The target is a PepSY domain-containing protein from Mesorhizobium sp. YM1C-6-2.

Target sequence: MTANPAPAQNFCAARAEMVKSLADKFKENPTAVGQIDGSAVIEVFVSEKGSWTILATDTNGQSCVVSAGEGFEFNVAALGEGA

Starting nanobody, numbered sequentially along the chain: QVQLQESGGGLVQAGGSLRLSCAASGSISSNDATGWYRQAPGKQRELLASIIHKGLTIYADSVKDRFTISRDNAKNTVYLQINSLKPEDTAVYYCNSQLLTIFGNGPSYWGQGTQVTVSS

The two are predicted to dock like this:
Amino acid sequence: MTANPAPAQNFCAARAEMVKSLADKFKENPTAVGQIDGSAVIEVFVSEKGSWTILATDTNGQSCVVSAGEGFEFNVAALGEGA
Amino acid sequence: QVQLQESGGGLVQAGGSLRLSCAASGSISSNDATGWYRQAPGKQRELLASIIHKGLTIYADSVKDRFTISRDNAKNTVYLQINSLKPEDTAVYYCNSQLLTIFGNGPSYWGQGTQVTVSS
């Protein structure tokens, strides 16, 4: 394989643009958030149909897609109404 | 073990259009992002557009009004439609498949490139 060792950042953009695209195209909205040692946050976006995307956003507001998929399910106890 | 083959480049008059193709050999992955880049002589390679398996896209501001990225997952192929071409768009166009990571710096693989030349 001819791999160039210099990294490429294929899917990173300003968080606002990423959030809008997820909502508009996939109806995926922010559902959960976690922090990574003060340097970034991870956010899970989920649609009613169960499609999902995980973004990592750094302190400069740049968000990169970490992973995406289908079939997202919550633990029923964790979902609790009004939680 | 992902191999990428670009095609669809060529010579075109200003104002014209081309559709570039990036065919991947290997299994479909929801963990990869495919990006189109270009590099003109003496310049740095620049990202133009990127798409992930489910169809989410991003674009560089400089091309978002003229370029459209899309994918056909059945053919394992990503397309870049490049419209309203200008001589400044003359470059070698590359596709890249990158593993998605939380740091945005996953390993990636490049195709060999396809030349686009826009005459005035």

All structures and binding effects described here are computed predictions, not experimental measurements.

The first mutant has leucine in place of Ile102, a residue of the binder's CDR3 loop that rests against the target's Val66. The substitution is predicted to strengthen binding, and this mutant becomes the incumbent, the design on which further mutants are built. Leu102 keeps that contact and also reaches the target's Ile42. Leucine branches farther from the backbone than isoleucine, which probably suits this hydrophobic strand surface.

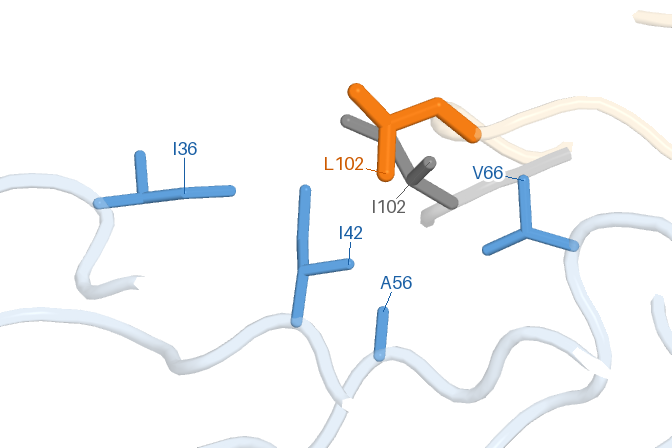
Leucine in place of Ile102 beside the target's Ile42 and Val66, with the old side chain gray, the new one orange and target residues blue. These views use one predicted model apiece and draw its polar contacts as dashes; the text follows the consensus of the predictions, so the two can differ.

In CDR2, a double mutant puts proline in place of Ser50, which lies against the target's Phe11, and serine in place of Gly55, which grazes the target's Phe26. Binding is predicted to weaken sharply, and Ser50 and Gly55 stay. No reliable complex emerges. Both substitutions restrict the backbone, so either could distort the loop.

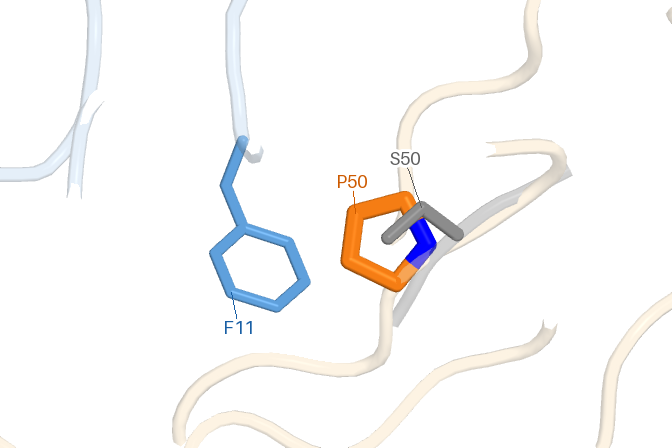
Proline in place of Ser50, with the target's Phe11.

Two CDR2 isoleucines that contact the target's Phe11 change together, with tyrosine in place of Ile52 and threonine in place of Ile58. The pair is predicted to weaken binding greatly and is discarded. The mutant has no dependable placement on the target. Tyrosine may crowd the phenyl ring, or threonine may cover it poorly.

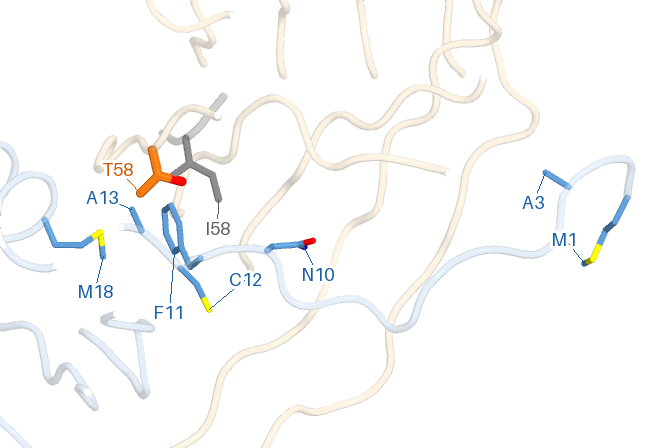
Threonine in place of Ile58, with target residues including Asn10, Phe11 and Met18.

A single substitution, threonine in place of Ile52, alters one of those contacts with the target's Phe11. Predicted binding weakens, so the incumbent stands. Thr52 still touches the ring, and the binder's Asn31 gains a hydrogen bond to the backbone of the target's Val66. That gain apparently fails to offset a smaller, more polar side chain against an aromatic surface.

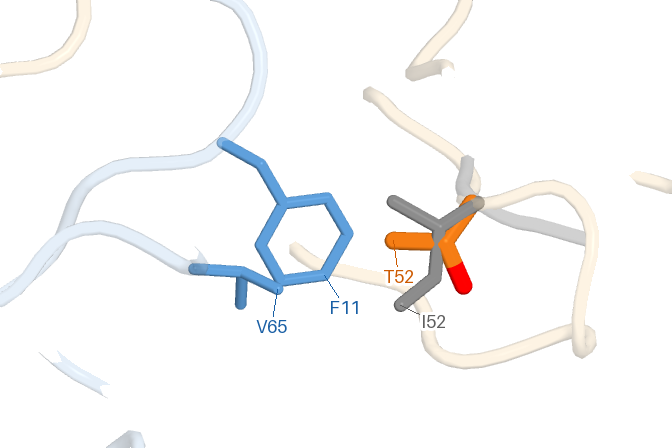
Threonine in place of Ile52, near the target's Phe11 and Val65.

Another CDR2 mutant combines tyrosine in place of Lys54 with glutamine in place of Tyr59. On the target, the lysine leans on Phe26, forms a salt bridge with Glu28 and hydrogen bonds to Thr53, while Tyr59 has no stable partner. A large weakening of binding is predicted, and neither substitution is kept. The binding mode becomes uncertain. A bulky ring may fit badly at position 54, though losing Tyr59 could also disturb the nanobody itself.

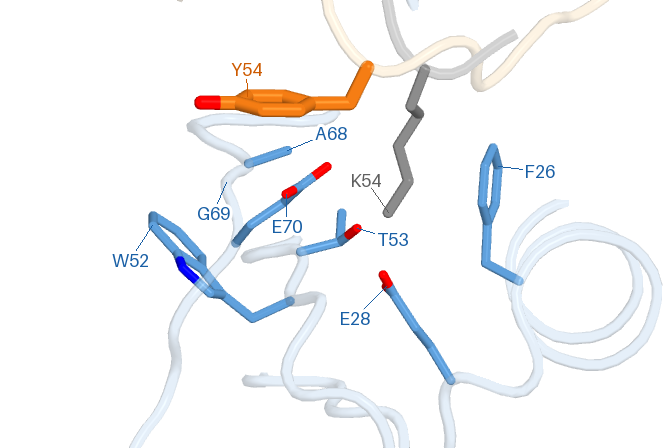
Tyrosine in place of Lys54, with the target's Phe26, Glu28 and Thr53.

Valine in place of Ile52, the CDR2 contact with the target's Phe11, comes with isoleucine in place of Leu102, the CDR3 contact with its Ile42 and Val66. This mutant is predicted to bind far more weakly and is set aside. It cannot be positioned with confidence. Reverting position 102 gives up an earlier gain, and the shorter valine may add to the loss by covering less of the ring.

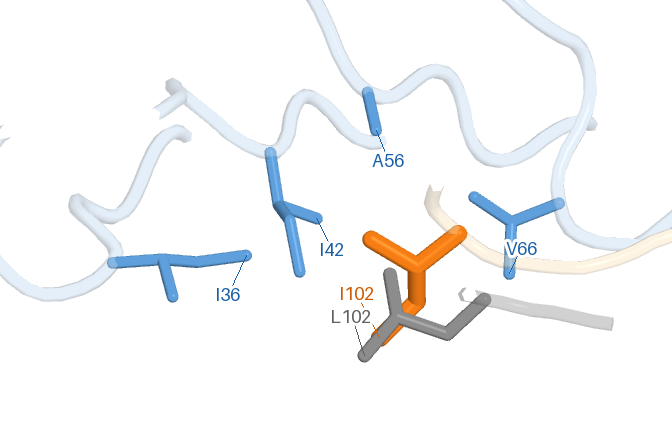
Isoleucine in place of Leu102, among the target's Ile36, Ile42, Ala56 and Val66.

The next mutant has aspartate in place of Lys54, the salt-bridge partner of the target's Glu28, and threonine in place of Leu100, a CDR3 residue lying on the target's Val65. Together they are predicted to weaken binding severely, leaving the incumbent unchanged. No trustworthy arrangement is found. Aspartate could repel Glu28, and threonine offers Val65 less nonpolar surface, but the effects cannot be separated.

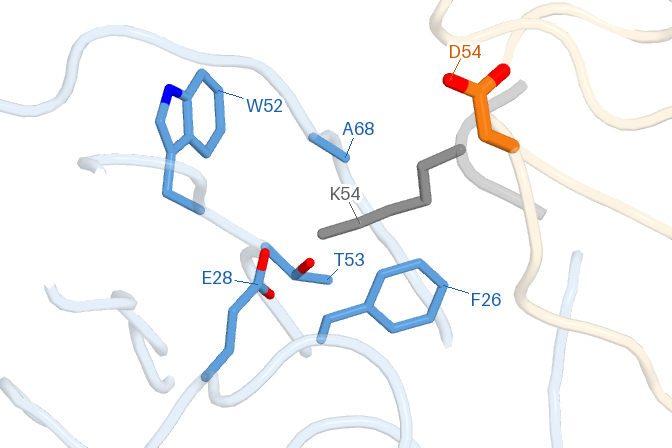
Aspartate in place of Lys54, overlaid on the incumbent's pose near the target's Phe26, Glu28 and Thr53.

Isoleucine in place of Leu56 reshapes a CDR2 side chain that meets the target's Phe11 and its helical residues Ser21 and Phe26. Modelled binding falls steeply, and the substitution is dropped. The complex is no longer well defined. Since the two residues are isomers, shape is the likely cause: branching next to the backbone may keep isoleucine from reaching into this site.

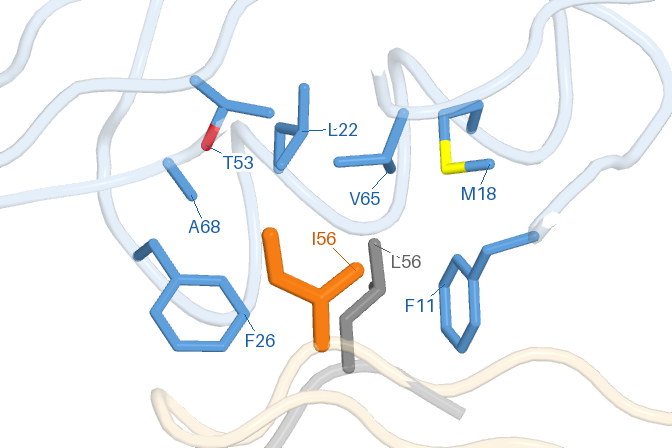
Isoleucine in place of Leu56, with the target's Phe11, Met18, Leu22 and Phe26.

Glycine in place of Ser50, beside the target's Phe11, is paired with tyrosine in place of Asn96, a CDR3 residue that only brushes the target's Ala8. The combination is predicted to weaken binding markedly and goes no further. Its orientation on the target is unresolved. Glycine may loosen CDR2, or tyrosine may intrude on the space that the target's loop occupies.

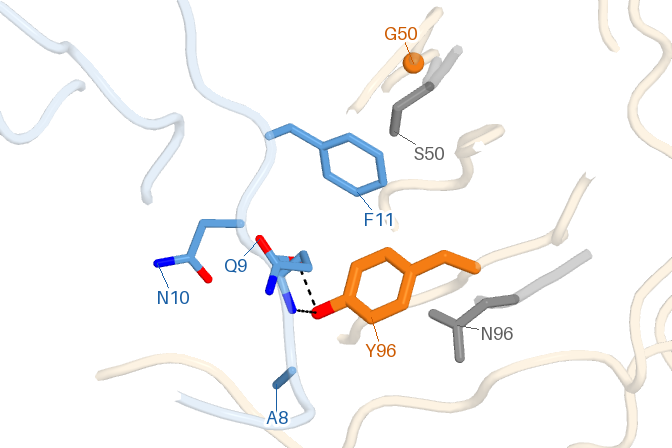
Tyrosine in place of Asn96 and glycine in place of Ser50, along the target's Ala8, Gln9, Asn10 and Phe11.

Within CDR2, threonine in place of Lys54 accompanies tryptophan in place of Leu56. The lysine engages the target's Phe26, Glu28 and Thr53, and the leucine its Phe11, Ser21 and Phe26. Binding is predicted to strengthen, and both substitutions enter the incumbent.

Trp56 retains the leucine's partners, adds the target's Met18, Leu22, Thr53, Leu55 and Val65, and hydrogen bonds to its Ser21. The binder's Thr54 and His53 settle against the target's Ala68, with His53 hydrogen bonding to its backbone, and Leu102 reaches the target's Ala56. The salt bridge disappears, as does a hydrogen bond from the binder's Asn31 to the target's Ser67. The broad indole plausibly fills a hydrophobic hollow between helix and strands, although neither substitution is tested alone.

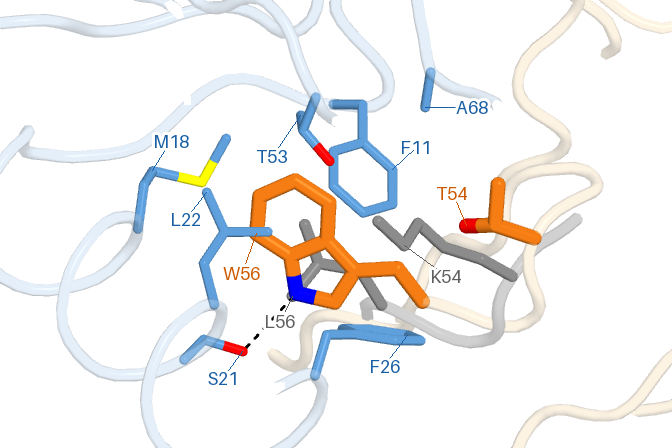
Tryptophan in place of Leu56 and threonine in place of Lys54, with the target's Phe11, Met18, Ser21, Leu22, Phe26 and Ala68.

On this new background, leucine in place of Ile52, against the target's Phe11, is joined by tryptophan in place of Ser108, a CDR3 residue at the edge of the target's Ala8. The prediction is for much weaker binding, so both are rejected. Leu52 adds the target's Val65, Trp108 lies on its Ala8 and Asn10, and the binder's Asn31 hydrogen bonds to its Val66 and Ser67. However, the binder's Ala33 leaves Phe11, and framework residue Tyr37 loses the target's Ala8 and Gln9. The established hold on this loop seems to matter more than the added contacts.

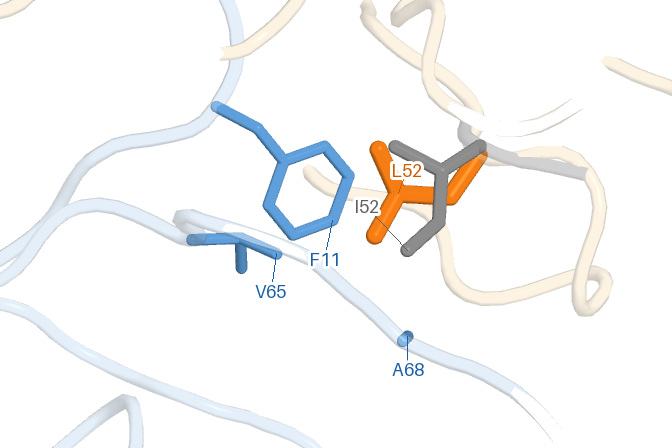
Leucine in place of Ile52, with the target's Phe11, Val65 and Ala68.

Tyrosine in place of Trp56 changes the ring that spans the target's Phe11, helix and strands and hydrogen bonds to its Ser21. This is predicted to weaken binding drastically, and tryptophan remains. No convincing complex forms. Aromatic character is evidently insufficient, perhaps because tyrosine fills the hollow differently and directs a hydroxyl toward nonpolar residues.

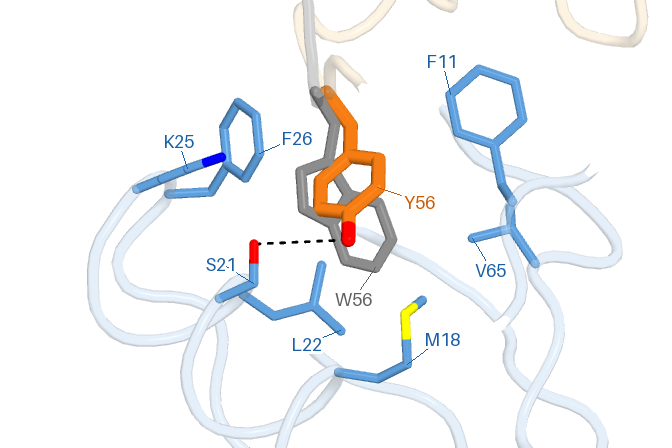
Tyrosine in place of Trp56, among the target's Phe11, Met18, Ser21, Leu22, Phe26 and Val65.

A further mutant carries serine in place of Thr34 in CDR1 and tyrosine in place of Gln98 in CDR3. The threonine skims the target's Asn10, while the glutamine lies along its Ala8 and Asn10 and hydrogen bonds to their backbone. Predicted binding is far weaker, and the incumbent is retained. Ser34 makes no lasting contact, and Tyr98 hydrogen bonds to the backbone of the target's Asn10 and Phe11. The binder shifts, costing Ala33 its contacts with those residues and Tyr37 its bond to the target's Gln9. The larger ring may push the loop out of register.

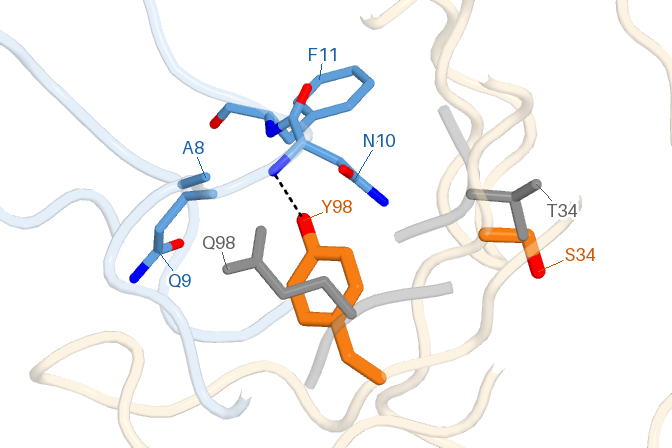
Tyrosine in place of Gln98 and serine in place of Thr34, beside the target's Ala8, Gln9, Asn10 and Phe11.

Methionine in place of Thr57 alters a CDR2 residue whose backbone hydrogen bonds to the target's Lys25. The substitution is predicted to weaken binding substantially and is not adopted. Met57 only glances off the target's Phe11 and Lys25, the hydrogen bond is gone, and the binder's Trp110 loses the target's Ala8. Threonine may help hold the backbone next to Trp56 in position.

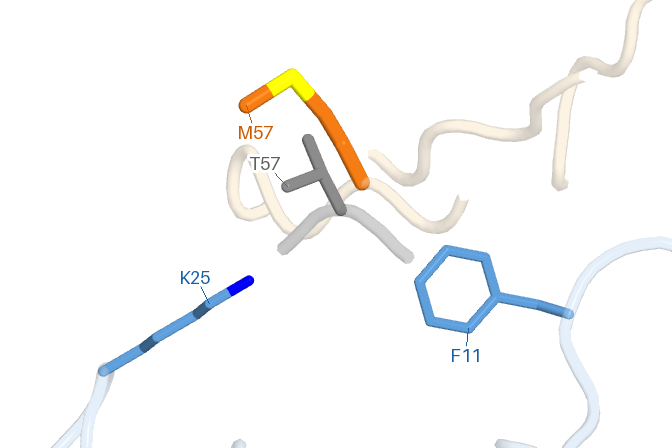
Methionine in place of Thr57, near the target's Phe11 and Lys25.

Isoleucine in place of Ala33 in CDR1 is combined with threonine in place of Ser108 in CDR3. The alanine touches the target's Phe11 and makes a backbone hydrogen bond to its Asn10, whereas the serine scarcely meets its Ala8. A heavy loss of binding strength is predicted, and the pair is abandoned. Ile33 contacts Asn10 and Phe11 without the hydrogen bond, and Thr108 has no consistent partner. The binder's Asn96 also loses its backbone bond to Asn10, and Tyr37 releases the target's Ala8 and Gln9. Extra bulk at position 33 may wedge the loop away.

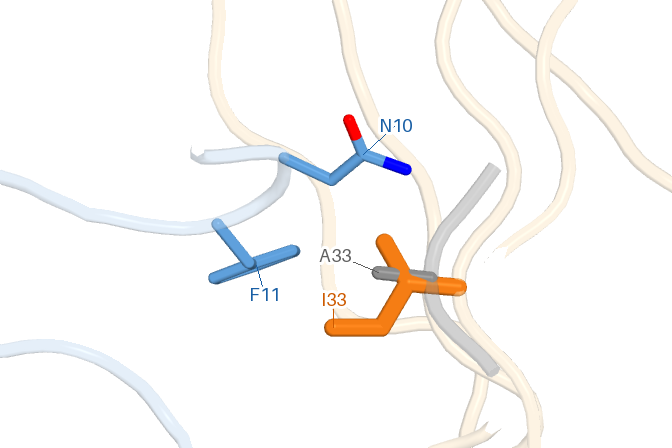
Isoleucine in place of Ala33, with the target's Asn10 and Phe11.

Phenylalanine in place of Leu100 enlarges the CDR3 side chain resting on the target's Val65 and Val66. It is predicted to weaken binding by a wide margin, so leucine stays. The mutant finds no clear binding position. A rigid, flat ring probably cannot follow the valine surface as leucine does.

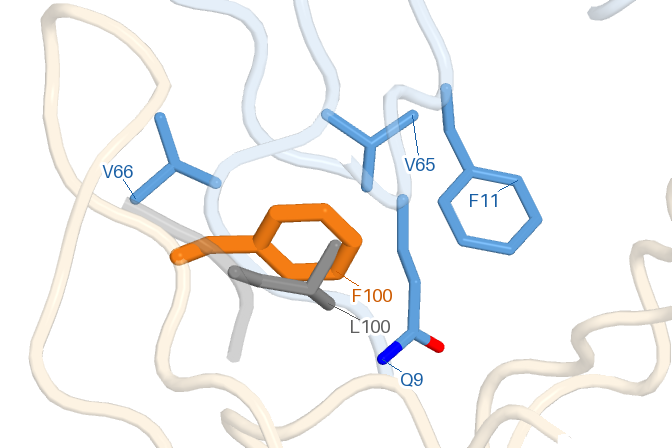
Phenylalanine in place of Leu100, with the target's Gln9, Phe11, Val65 and Val66.

Glutamate in place of Asp32 in CDR1 comes with serine in place of Thr101 in CDR3. The aspartate has no persistent contact, and the threonine lightly touches the target's Cys64, Val65 and Val66. This mutant is predicted to strengthen binding and becomes the incumbent. Glu32 remains free of steady contact, and Ser101 brushes the same residues, so the contacts do not explain the gain.

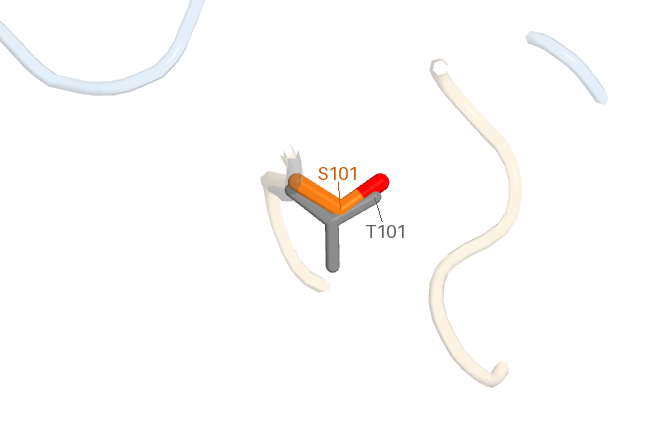
Serine in place of Thr101, with no target residue close enough to be drawn.

Phenylalanine in place of Ser50 and valine in place of Ile58 change two CDR2 residues. The serine sits against the target's Asn10 and hydrogen bonds to its backbone, and the isoleucine touches its Phe11. Binding is predicted to weaken greatly, and neither is carried forward. Phe50 reaches the target's Phe11, Met18 and Val65, while Val58 loses contact. The binder moves, giving up the bonds from Ala33 and Tyr37 to the target's loop and bringing its Asp61 near the like-charged Glu17 of the target. The added ring probably forces this rearrangement.

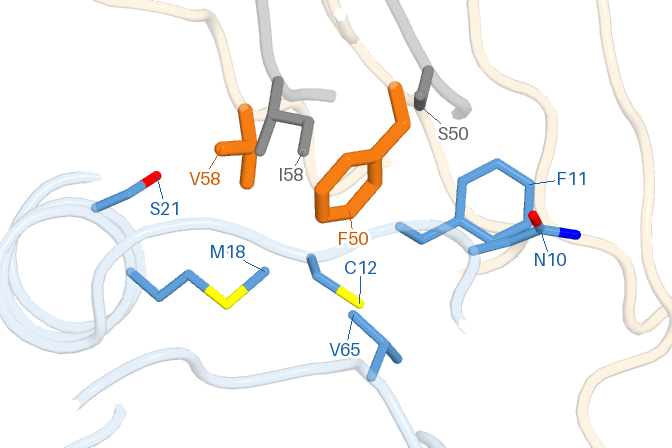
Phenylalanine in place of Ser50 and valine in place of Ile58, with the target's Asn10, Phe11, Met18 and Val65.

The best design overall carries Glu32, Thr54, Trp56, Ser101 and Leu102. Its interface is modelled with confidence, and it is predicted to bind far more strongly than the starting nanobody.

Final sequence: QVQLQESGGGLVQAGGSLRLSCAASGSISSNEATGWYRQAPGKQRELLASIIHTGWTIYADSVKDRFTISRDNAKNTVYLQINSLKPEDTAVYYCNSQLLSLFGNGPSYWGQGTQVTVSS

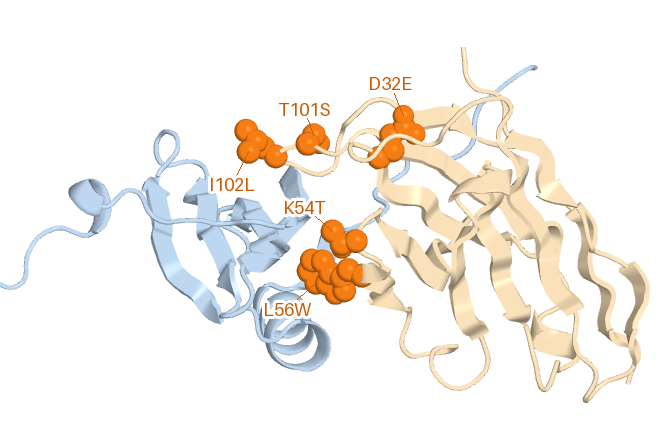
The final complex, with the target pale blue, the binder pale orange and the side chains that differ from the start as orange spheres.

The predictions favor a binder that closely holds the target's loop from Ala8 to Phe11. The binder's Ala33, Tyr37, Ser50, Asn96 and Gln98 supply hydrogen bonds there, and Ile52 and Ile58 flank Phe11. Positions 33 and 50 appear to need small side chains, and no replacement tried improves on isoleucine at 52, although most of this evidence comes from paired substitutions.

Beside the loop, the favored binder has tryptophan at 56, between the target's helix and strands, with Thr54 and Thr57 on either side. A salt bridge to the target's Glu28 appears dispensable. Leucines at 100 and 102 suit the strand surface around the target's Ile42, Val65 and Val66. The predictions argue against isoleucine or tyrosine at 56, methionine at 57, phenylalanine at 100, and added bulk that gains contacts at the expense of the hydrogen bonds to the target's loop.